Client: My target is a bacterial ChrR-like cupin domain-containing protein: MSSNVVPEQTQTHHMPEYRRPEDMEWEMGRFKNKTKFLFHTRAERPTEPNAGFLRYEPGAGFRLHKHDFAQVWYVIEGEFNMGGKMYGPGTVVFHPDPHIEEALSTETGGTLFFVQYQGPTTGGRPVYDGRMNIQGEPPAITEQDLEH

My starting design is an 87-residue minibinder: SEMTEEEREALRQRLATLILNYLRKQGIDARSFRPTLAEAFREFAKLSLKQAQIALYSILDRLGIPHDKEEDIMDIFYNFWKKHGLR

Structure prediction before any mutation:
């Protein structure tokens, strides 16, 4: 009977993790939206995603910016202007790595589901650093701040 | 009354100065980037705001600016454009 050679590295199998959104509270997120981050990327498993929900009040939105990671959105509720076109529930948005995040606004308010994962092109992780690592609205940088 | 080209160029140079001052406060001496930034802002006069923002990200990437600092620079650019115009 021939023996099997065990590979030098053995993969660890992880169990699934479950989160019920109703068991969590909404938190203030960026751009005066609200968030439920069900899962976070972790330093020990850096390719695993963030996943959760973004909720926007009527009249909310954000300006164009960019990310060095990839993400997918699913529109659960509401009507969104994204880059000048209107999108409603059932819309799926894919953001390649790296991507331009187009300006978003909503008159109705609404809710998105998101998954954000380490960028296959840039290697960037969806960790919010500097302006992207802020709970709530980032501080403004004014001309006065930069005159000297 | 409509700005002169001299006044528009002064605004472009002021914007470059603000960005360079930001970078200096971050510990980055980027004074050599001024000609690249000023030329870019002249070309942005032909672009929509969205097109200019995308172009600026590409320029900052080429200049090697770290991502988190690019977002701060974009905020400086956007607010300046809205207040003064670069058209």
């Amino acid at each position: 009977m021939s023996s099997n050679v065990v590979p030098e590295q053995t993969q660890t199998h992880h169990m699934p993790e479950y989160r019920r959104p109703e068991d969590m509270e909404w938190e203030m997120g960026r751009f005066k939206n609200k968030t439920k981050f069900l899962f976070h990327t972790r330093a020990e498993r850096p390719t695993e995603p963030n996943a959760g929900f973004l909720r926007y009040e009527p009249g909310a939105g954000f300006r164009l910016h960019k990310h060095d990671f990839a993400q997918v959105w699913y529109v659960i509720e509401g009507e969104f202007n994204m880059g000048g076109k209107m999108y409603g529930p059932g819309t799926v948005v894919f953001h390649p790595d790296p991507h331009i995040e187009e300006a978003l606004s909503t008159e109705t308010g609404g809710t998105l589901f998101f998954v954000q994962y380490q960028g296959p092109t840039t290697g960037g992780r969806p960790v919010y650093d500097g302006r992207m690592n802020i709970q709530g609205e980032p501080p403004a940088i004014t001309e006065q701040d930069l005159e000297h | 009354s409509e700005m002169t080209e001299e006044e528009r160029e002064a605004l472009r140079q002021r914007l470059a100065t603000l960005i360079l001052n930001y970078l200096r406060k971050q510990g980055i001496d980027a004074r050599s980037f001024r000609p690249t930034l000023a030329e870019a802002f002249r070309e942005f006069a032909k672009l929509s705001l969205k097109q200019a923002q995308i172009a600026l990200y590409s320029i900052l990437d080429r200049l090697g600016i770290p991502h988190d600092k690019e977002e701060d620079i974009m905020d400086i650019f956007y607010n300046f454009w809205k207040k003064h115009g670069l058209r």

What does the site look like?

Consultant: The structures and effects on binding that I describe all come from computation, not experiment. One part of the site is the target's stretch from Arg63 to Asp68, along with Ile100 and Glu102. Binder helix 3 meets it through Lys50, Gln53, Ile54, Tyr57 and Asp61. The other part is the target's tail, including Ile141, Glu143, Leu146 and His148, where binder helix 1 rests. Helix 4 spans both and also reaches target Arg131.

Client: Taking the starting design as the template, the best so far, does K50Y/H67D/D75S improve binding?

Consultant: No, predicted binding is on a par. Binder Tyr50 trades the salt bridge to target Glu102 for packing on Glu27, Met28 and Lys34. Ser75 loses the bridges to target Arg63 and Arg131, and Asp67 only grazes Arg63. The binder shifts, bringing Gln53 and Tyr57 onto target Met28, so new packing may offset the losses. The template stays.

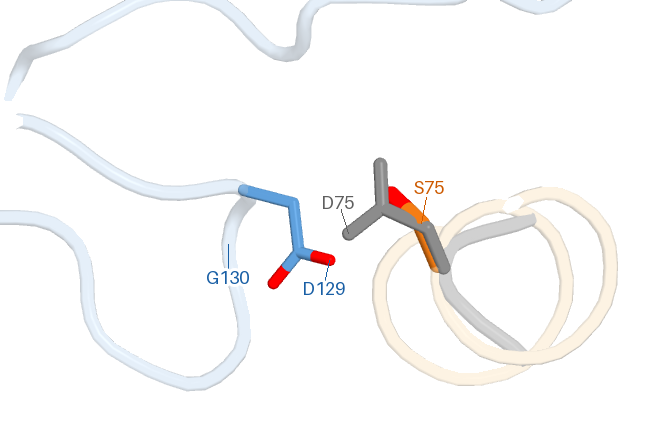
D75S near target Asp129 and Gly130, with the old binder laid onto the new pose, the old side chain gray, the new one orange and target residues blue. Only one of the repeated predictions is pictured each time, with dashes for its possible hydrogen bonds; the text counts only contacts that most of the models share.

Client: Would ordering K50R give me a better binder?

Consultant: Yes, a better binder is predicted, and it becomes the template. Arg50, on helix 3, keeps the salt bridge that lysine makes with target Glu102. Arginine's longer reach and broad guanidinium group may suit that carboxylate better.

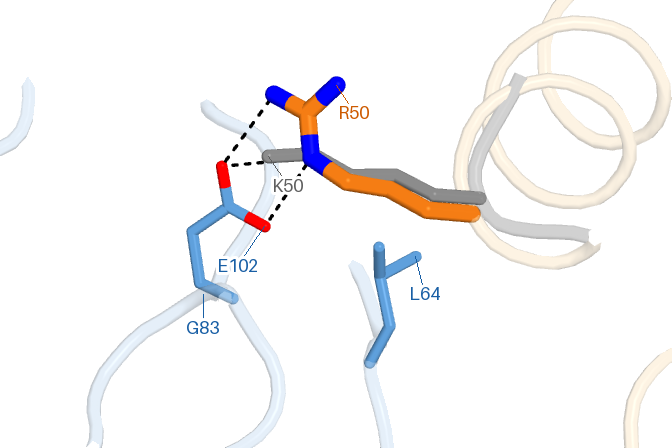
K50R with target Leu64, Gly83 and Glu102.

Client: Assess whether I54A damages binding.

Consultant: It does; predicted binding suffers badly. Ile54, on helix 3, packs against target Ile100, and with alanine there the binder has no reliable placement. A lone methyl group probably leaves this hydrophobic contact unfilled.

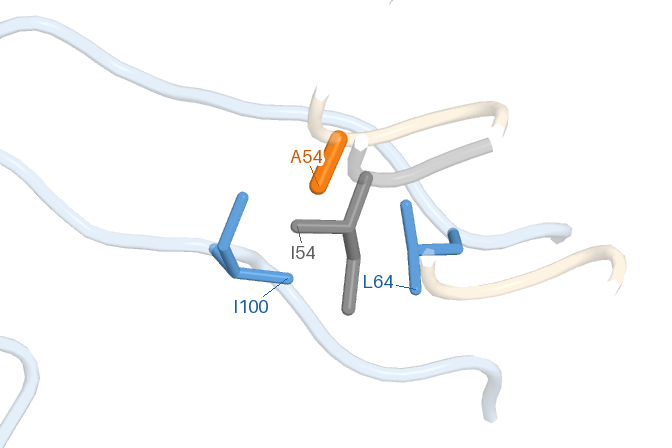
I54A with target Leu64 and Ile100.

Client: Compared with the template, does S48D/E71N improve binding?

Consultant: Yes, predicted binding improves, and both edits carry forward. In the template, helix 4's Glu71 lies against target Met132. The shorter, neutral Asn71 packs on target Lys66 and hydrogen-bonds to its backbone, while binder Asn79 gains a hydrogen bond to target Arg63. Loop position 48 has no lasting contact either way. Asn71 is the likelier contributor, but the edits aren't separated.

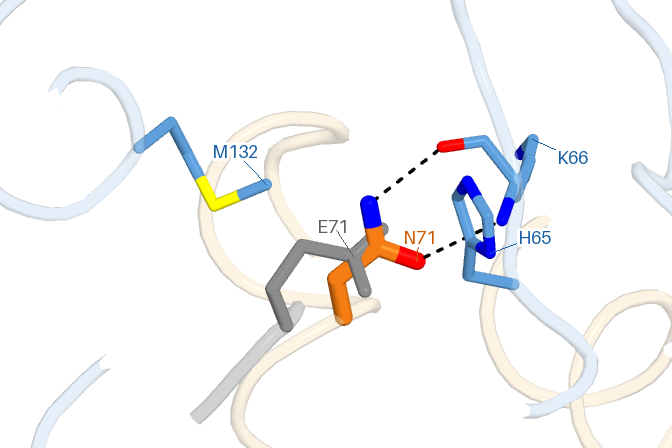
E71N with target His65, Lys66 and Met132.

Client: Would R50Q/Y57H be a better binder to order?

Consultant: No, it is predicted to be far worse, with no convincing bound arrangement. Glutamine cannot replace Arg50's salt bridge to target Glu102. Tyr57 covers target Leu64, His65, Lys66 and Ile100 and hydrogen-bonds to the Lys66 backbone, and the smaller, more polar histidine probably covers that patch poorly. Either loss could be responsible.

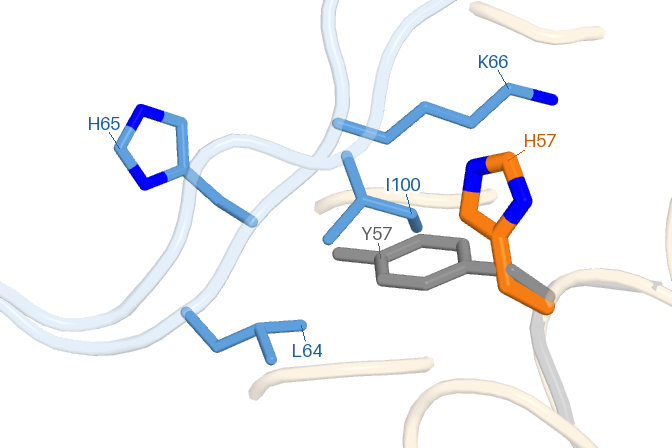
Y57H laid onto the earlier design's pose, with target Leu64, His65, Lys66 and Ile100.

Client: Does R14E/R24E damage binding?

Consultant: It does; modelled binding suffers. On helix 1, Arg14 pairs with target Glu143 and Arg24 hydrogen-bonds to the His148 backbone. Neither glutamate holds a contact, and as the binder shifts, Leu18 and Asn21 lose their hold on the tail too. That tail is acidic, so it plausibly repels the added negative charge.

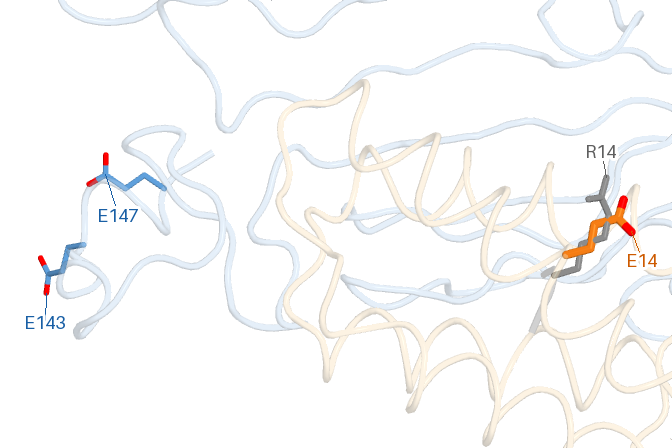
R14E with target Glu143 and Glu147.

Client: Is binding improved over the template with L18A/Q53I/D72V?

Consultant: No, predicted binding declines sharply. Ala18 gives up leucine's packing on target Glu143 and Leu146, and Val72 loses aspartate's bridge to Arg131 and contact with Ile141. Ile53 still meets target Leu64. The binder moves, gaining contacts at target Arg63 while Asn21, Tyr22 and Arg24 release the tail. Losing that anchorage may explain the drop.

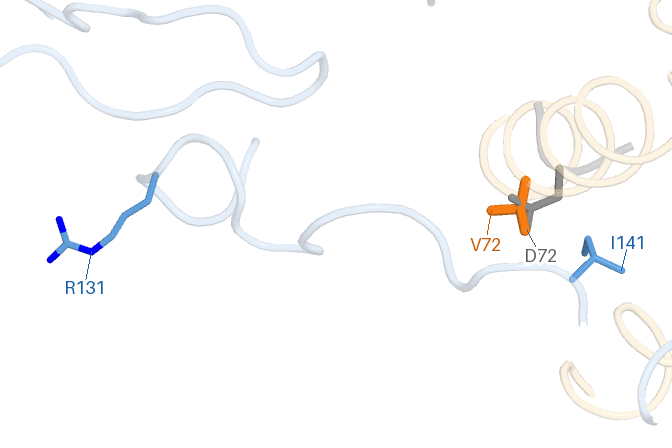
D72V with target Arg131 and Ile141.

Client: Would ordering L18I/Y57F get me something better?

Consultant: No, the prediction is an equivalent binder, so the template stays. Ile18 preserves the packing on target Glu143 and Leu146. Phe57 covers the same patch as tyrosine but lacks the hydrogen bond to the Lys66 backbone, which suggests the ring matters more than the hydroxyl.

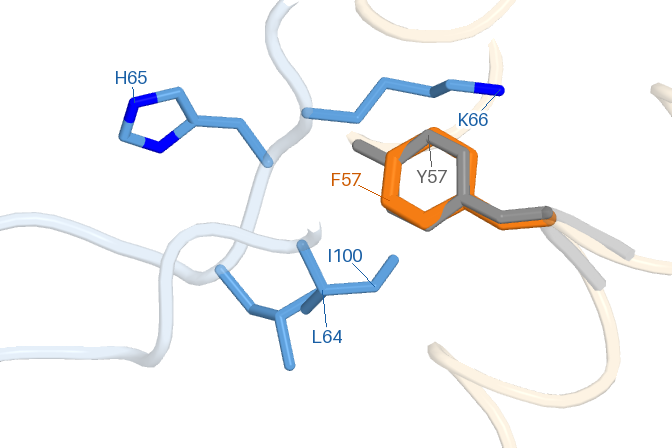
Y57F with target Leu64, His65, Lys66 and Ile100.

Client: Assess whether L47I/Q53M/L56F/Y78K harms binding.

Consultant: It does; predicted binding suffers severely, and no dependable pose emerges. In the template, Gln53 rests on target Leu64 and Tyr78 on Arg63, so Lys78 would put a positive charge beside an arginine. Leu47 and Leu56 make no regular target contact, though replacing them could disturb the binder's own packing. No single edit can be blamed.

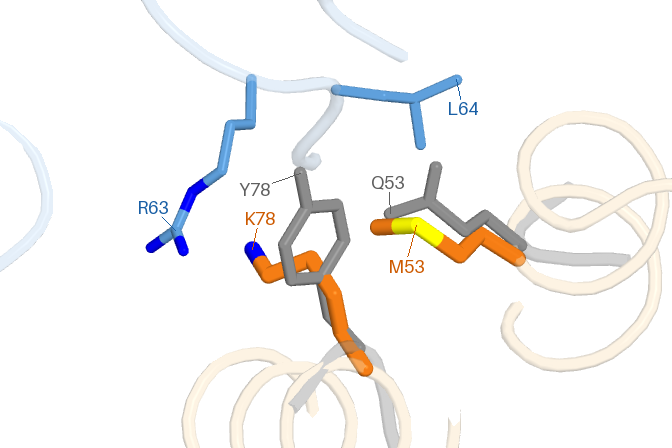
Y78K and Q53M with target Arg63 and Leu64.

Client: Against the template, does R50V/Y57D/D61W/H84N bind better?

Consultant: No, computed binding falls steeply, and the binder's position becomes uncertain. Helix 3 gives up Arg50's bridge to target Glu102, Asp61's bridge to Lys66, and the Tyr57 ring, leaving a charge facing hydrophobic Leu64 and Ile100. His84 only brushes target Glu143, so the helix 3 edits are the stronger suspects.

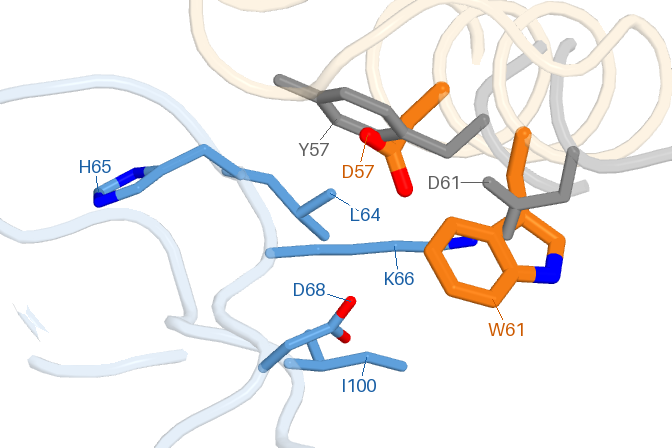
Y57D and D61W with target Leu64, His65, Lys66, Asp68 and Ile100.

Client: Would I get a better binder by ordering M3L/Q26E/H67S?

Consultant: Yes, a better one is expected, and this mutant becomes the template. Ser67, on helix 4, keeps the hydrogen bond that histidine makes to target Asp68, with less packing. Positions 3 and 26 hold no contact before or after, so the contacts don't explain the gain.

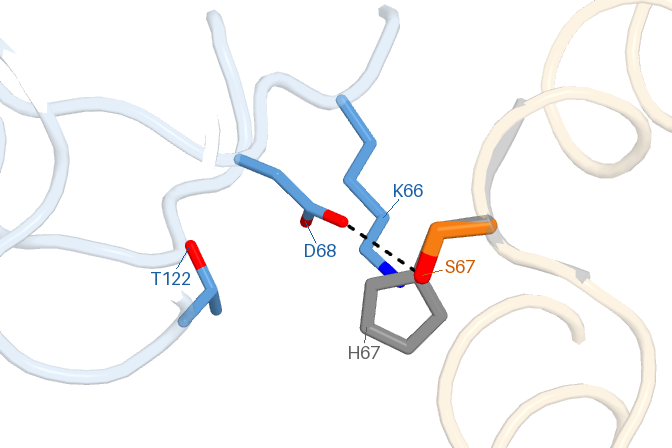
H67S with target Lys66, Asp68 and Thr122.

Client: Does L63Y damage binding?

Consultant: It doesn't; predicted binding is stable. Neither leucine nor tyrosine at this helix 3 position engages the target. Binder Arg14 picks up a salt bridge to target Glu147, without evident benefit, and the template keeps Leu63.

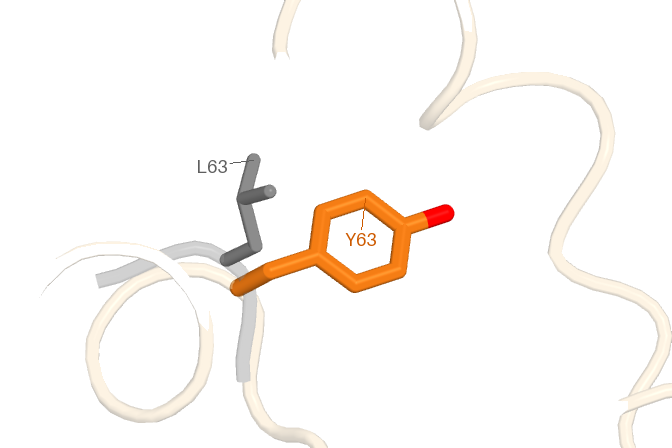
L63Y, with no target residue close enough to be drawn.

Client: Does Q53M/N71Q/M74V improve on the template's binding?

Consultant: No, predicted binding declines greatly. Met53 still packs on target Leu64, while Val74 loses methionine's faint contact with it. Gln71 merely skims target His65 and Lys66, without asparagine's hydrogen bond to the backbone. The extra methylene may misplace the amide, although the other edits could share the blame.

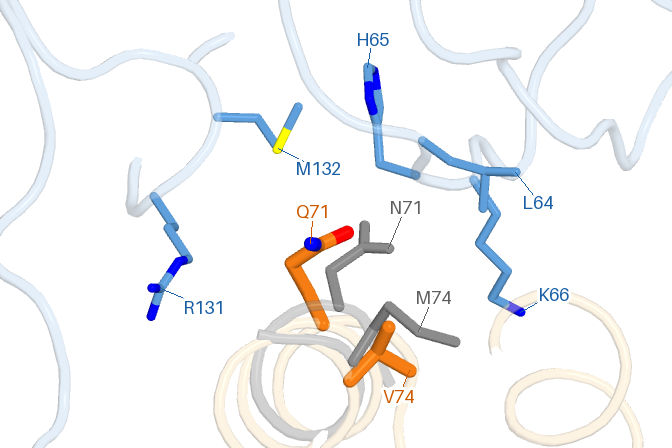
N71Q and M74V with target Leu64, His65, Lys66, Arg131 and Met132.

Client: Would ordering Q51E/S67I/K69F/E70Q give me a better binder?

Consultant: Yes, the prediction is a better binder, and it is the new template. Ile67 exchanges serine's hydrogen bond for packing along target Lys66, His67 and Asp68. Gln70 hydrogen-bonds to Lys66 in place of glutamate's salt bridge, and binder Asn21 gains packing on target His148. Positions 51 and 69 have no stable contact. Added packing may help, but no edit is isolated.

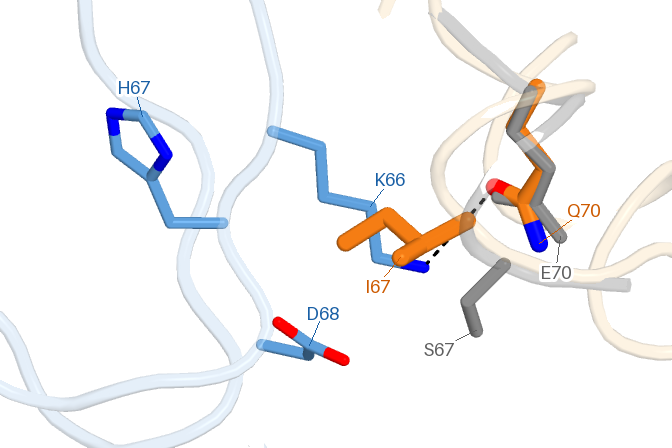
S67I and E70Q with target Lys66, His67 and Asp68.

Client: Assess whether R14Y/D61S/D72R/F80Y damages binding.

Consultant: It does; modelled binding suffers. Tyr14 leaves target Glu143 for a hydrogen bond to Glu147, and Ser61 reduces the Lys66 salt bridge to a hydrogen bond. Arg72 cannot pair with target Arg131 and bonds to the Pro139 backbone instead, while Tyr80 hardly reaches Glu143. The replacements apparently don't repay the lost charge pairs.

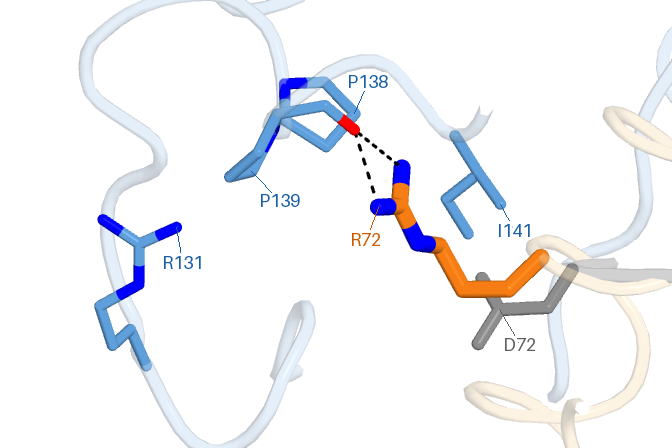
D72R with target Arg131, Pro138, Pro139 and Ile141.

Client: Compared with the template, is binding better with D61K?

Consultant: No, predicted binding declines. Asp61 forms a salt bridge with target Lys66, whereas Lys61 brings a like charge and makes only glancing contact. As this edit comes alone, it is good evidence that the position favors an acid over a base.

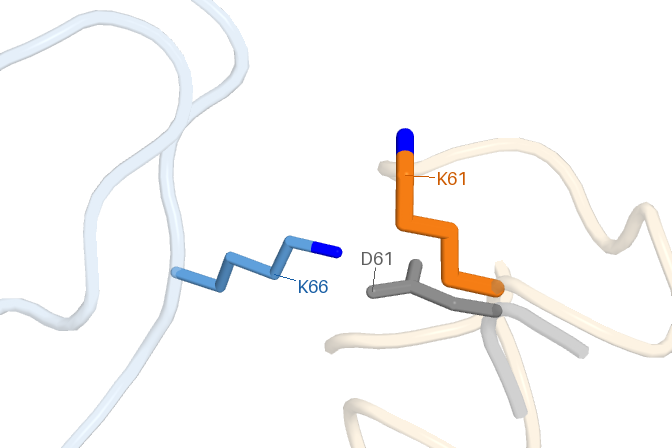
D61K with target Lys66.

Client: Would Q53W/D75W/Y78W be a better order than what I have?

Consultant: No, a much worse binder is predicted, without a trustworthy pose. Trp75 removes aspartate's bridges to target Arg63 and Arg131, while the other tryptophans add bulk where the binder already meets Leu64 and Arg63. The earlier Ser75 mutant loses those bridges yet holds level, so crowding may be part of the problem.

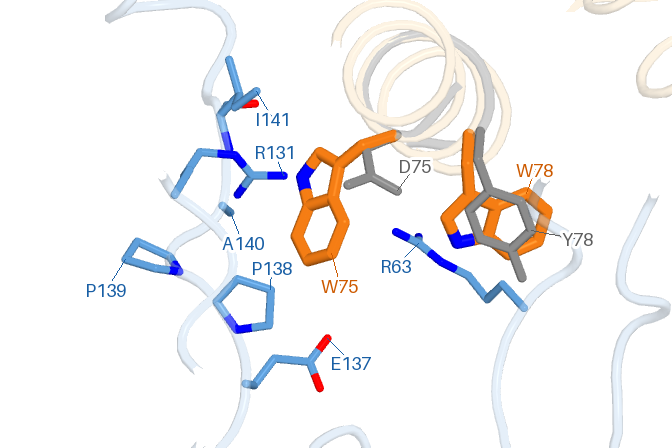
D75W and Y78W laid onto the earlier design's pose, with target Arg63, Arg131 and the stretch from Glu137 to Ile141.

Client: Does I54A/D61E/N71F/K83Q hurt binding?

Consultant: It does; predicted binding suffers heavily, and the binder finds no clear seat. Phe71 cannot make asparagine's side-chain hydrogen bond to the target Lys66 backbone, Gln83 removes the charge paired with Glu143, and Glu61 lengthens the acid facing Lys66. Ile54 touches target Leu64 and Ile100 only lightly in this template, but I54A alone is very damaging in the earlier one and might suffice here.

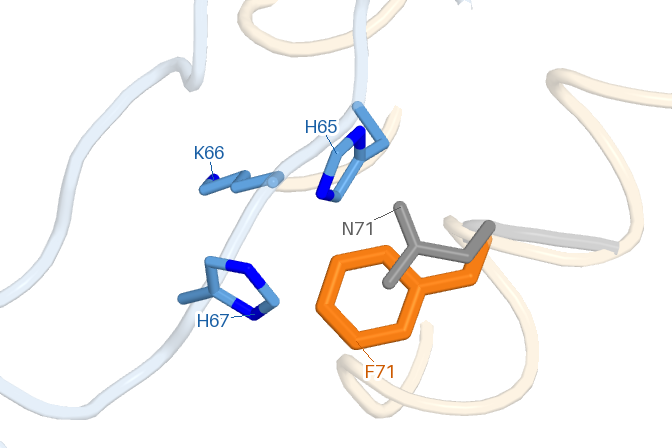
N71F laid onto the earlier design's pose, with target His65, Lys66 and His67.

Client: Does Q53M/I54M/N71E improve binding over the template?

Consultant: No, computed binding declines. Met53 packs on target Arg63 and Leu64, and Met54 on Leu64 and Ile100. Glu71 keeps the Lys66 backbone bond and adds salt bridges to Arg30 and Arg63. However, binder Tyr57 loses Ile100 and its own bond to the Lys66 backbone, and Asn79 lets go of Arg63. The new contacts seem to displace more useful ones.

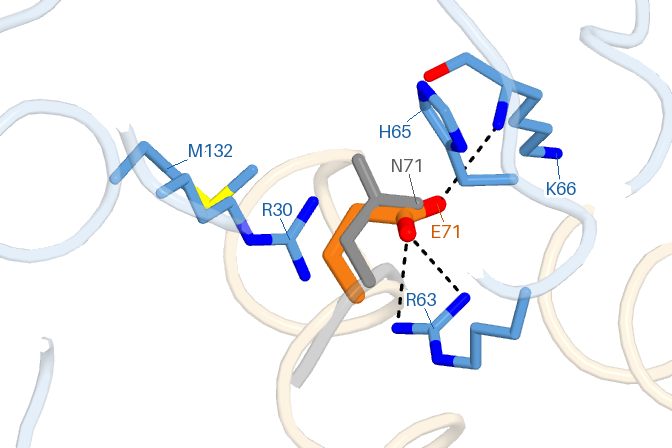
N71E with target Arg30, Arg63, His65, Lys66 and Met132.

Client: Which design comes out best overall?

Consultant: The one carrying M3L/Q26E/S48D/K50R/Q51E/H67I/K69F/E70Q/E71N. It has a confidently modelled interface and is predicted to bind far better than the start. Its sequence is: SELTEEEREALRQRLATLILNYLRKEGIDARSFRPTLAEAFREFAKLDLREAQIALYSILDRLGIPIDFQNDIMDIFYNFWKKHGLR

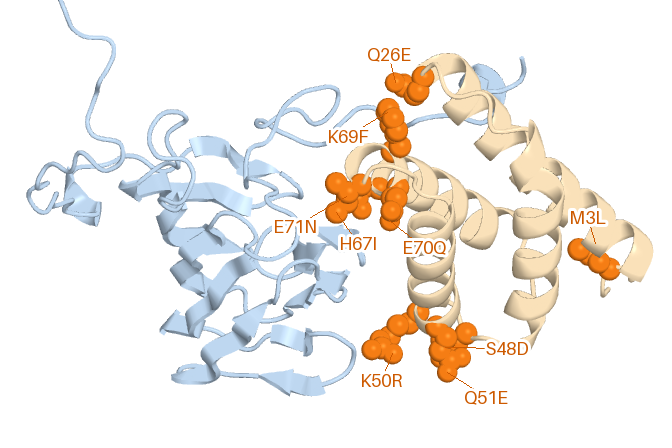
The whole final complex, with the target pale blue, the binder pale orange and side chains that differ from the start as orange spheres.

Client: So what does this target want from a binder?

Consultant: On helix 3, the predictions favor a sizeable hydrophobic side chain at 54 and a tyrosine or phenylalanine ring at 57, facing target Leu64 and Ile100. These are flanked by Arg50 for target Glu102 and Asp61 for Lys66. The evidence is cleanest at 50, 54 and 61, where edits come alone.

Grouped edits support the rest less directly. On helix 4, the favored design sets Ile67 along target Lys66 to Asp68, Asn71 at the Lys66 backbone, Asp72 and Asp75 opposite the target's arginines, and Tyr78 on Arg63. At the tail, it keeps leucine at 18 against Leu146, with isoleucine apparently tolerated, plus Arg14 and Lys83 for Glu143 and Arg24 for the His148 backbone. Binder Asp68 still lies near target Asp129, a like-charge pairing these mutants leave unexplored.

The predictions argue against alanine at 54, lysine at 61, and acids at 14 and 24 facing the acidic tail. They also disfavor mutants that shrink the ring at 57, crowd the interface with tryptophans, or add contacts at the expense of those around Tyr57.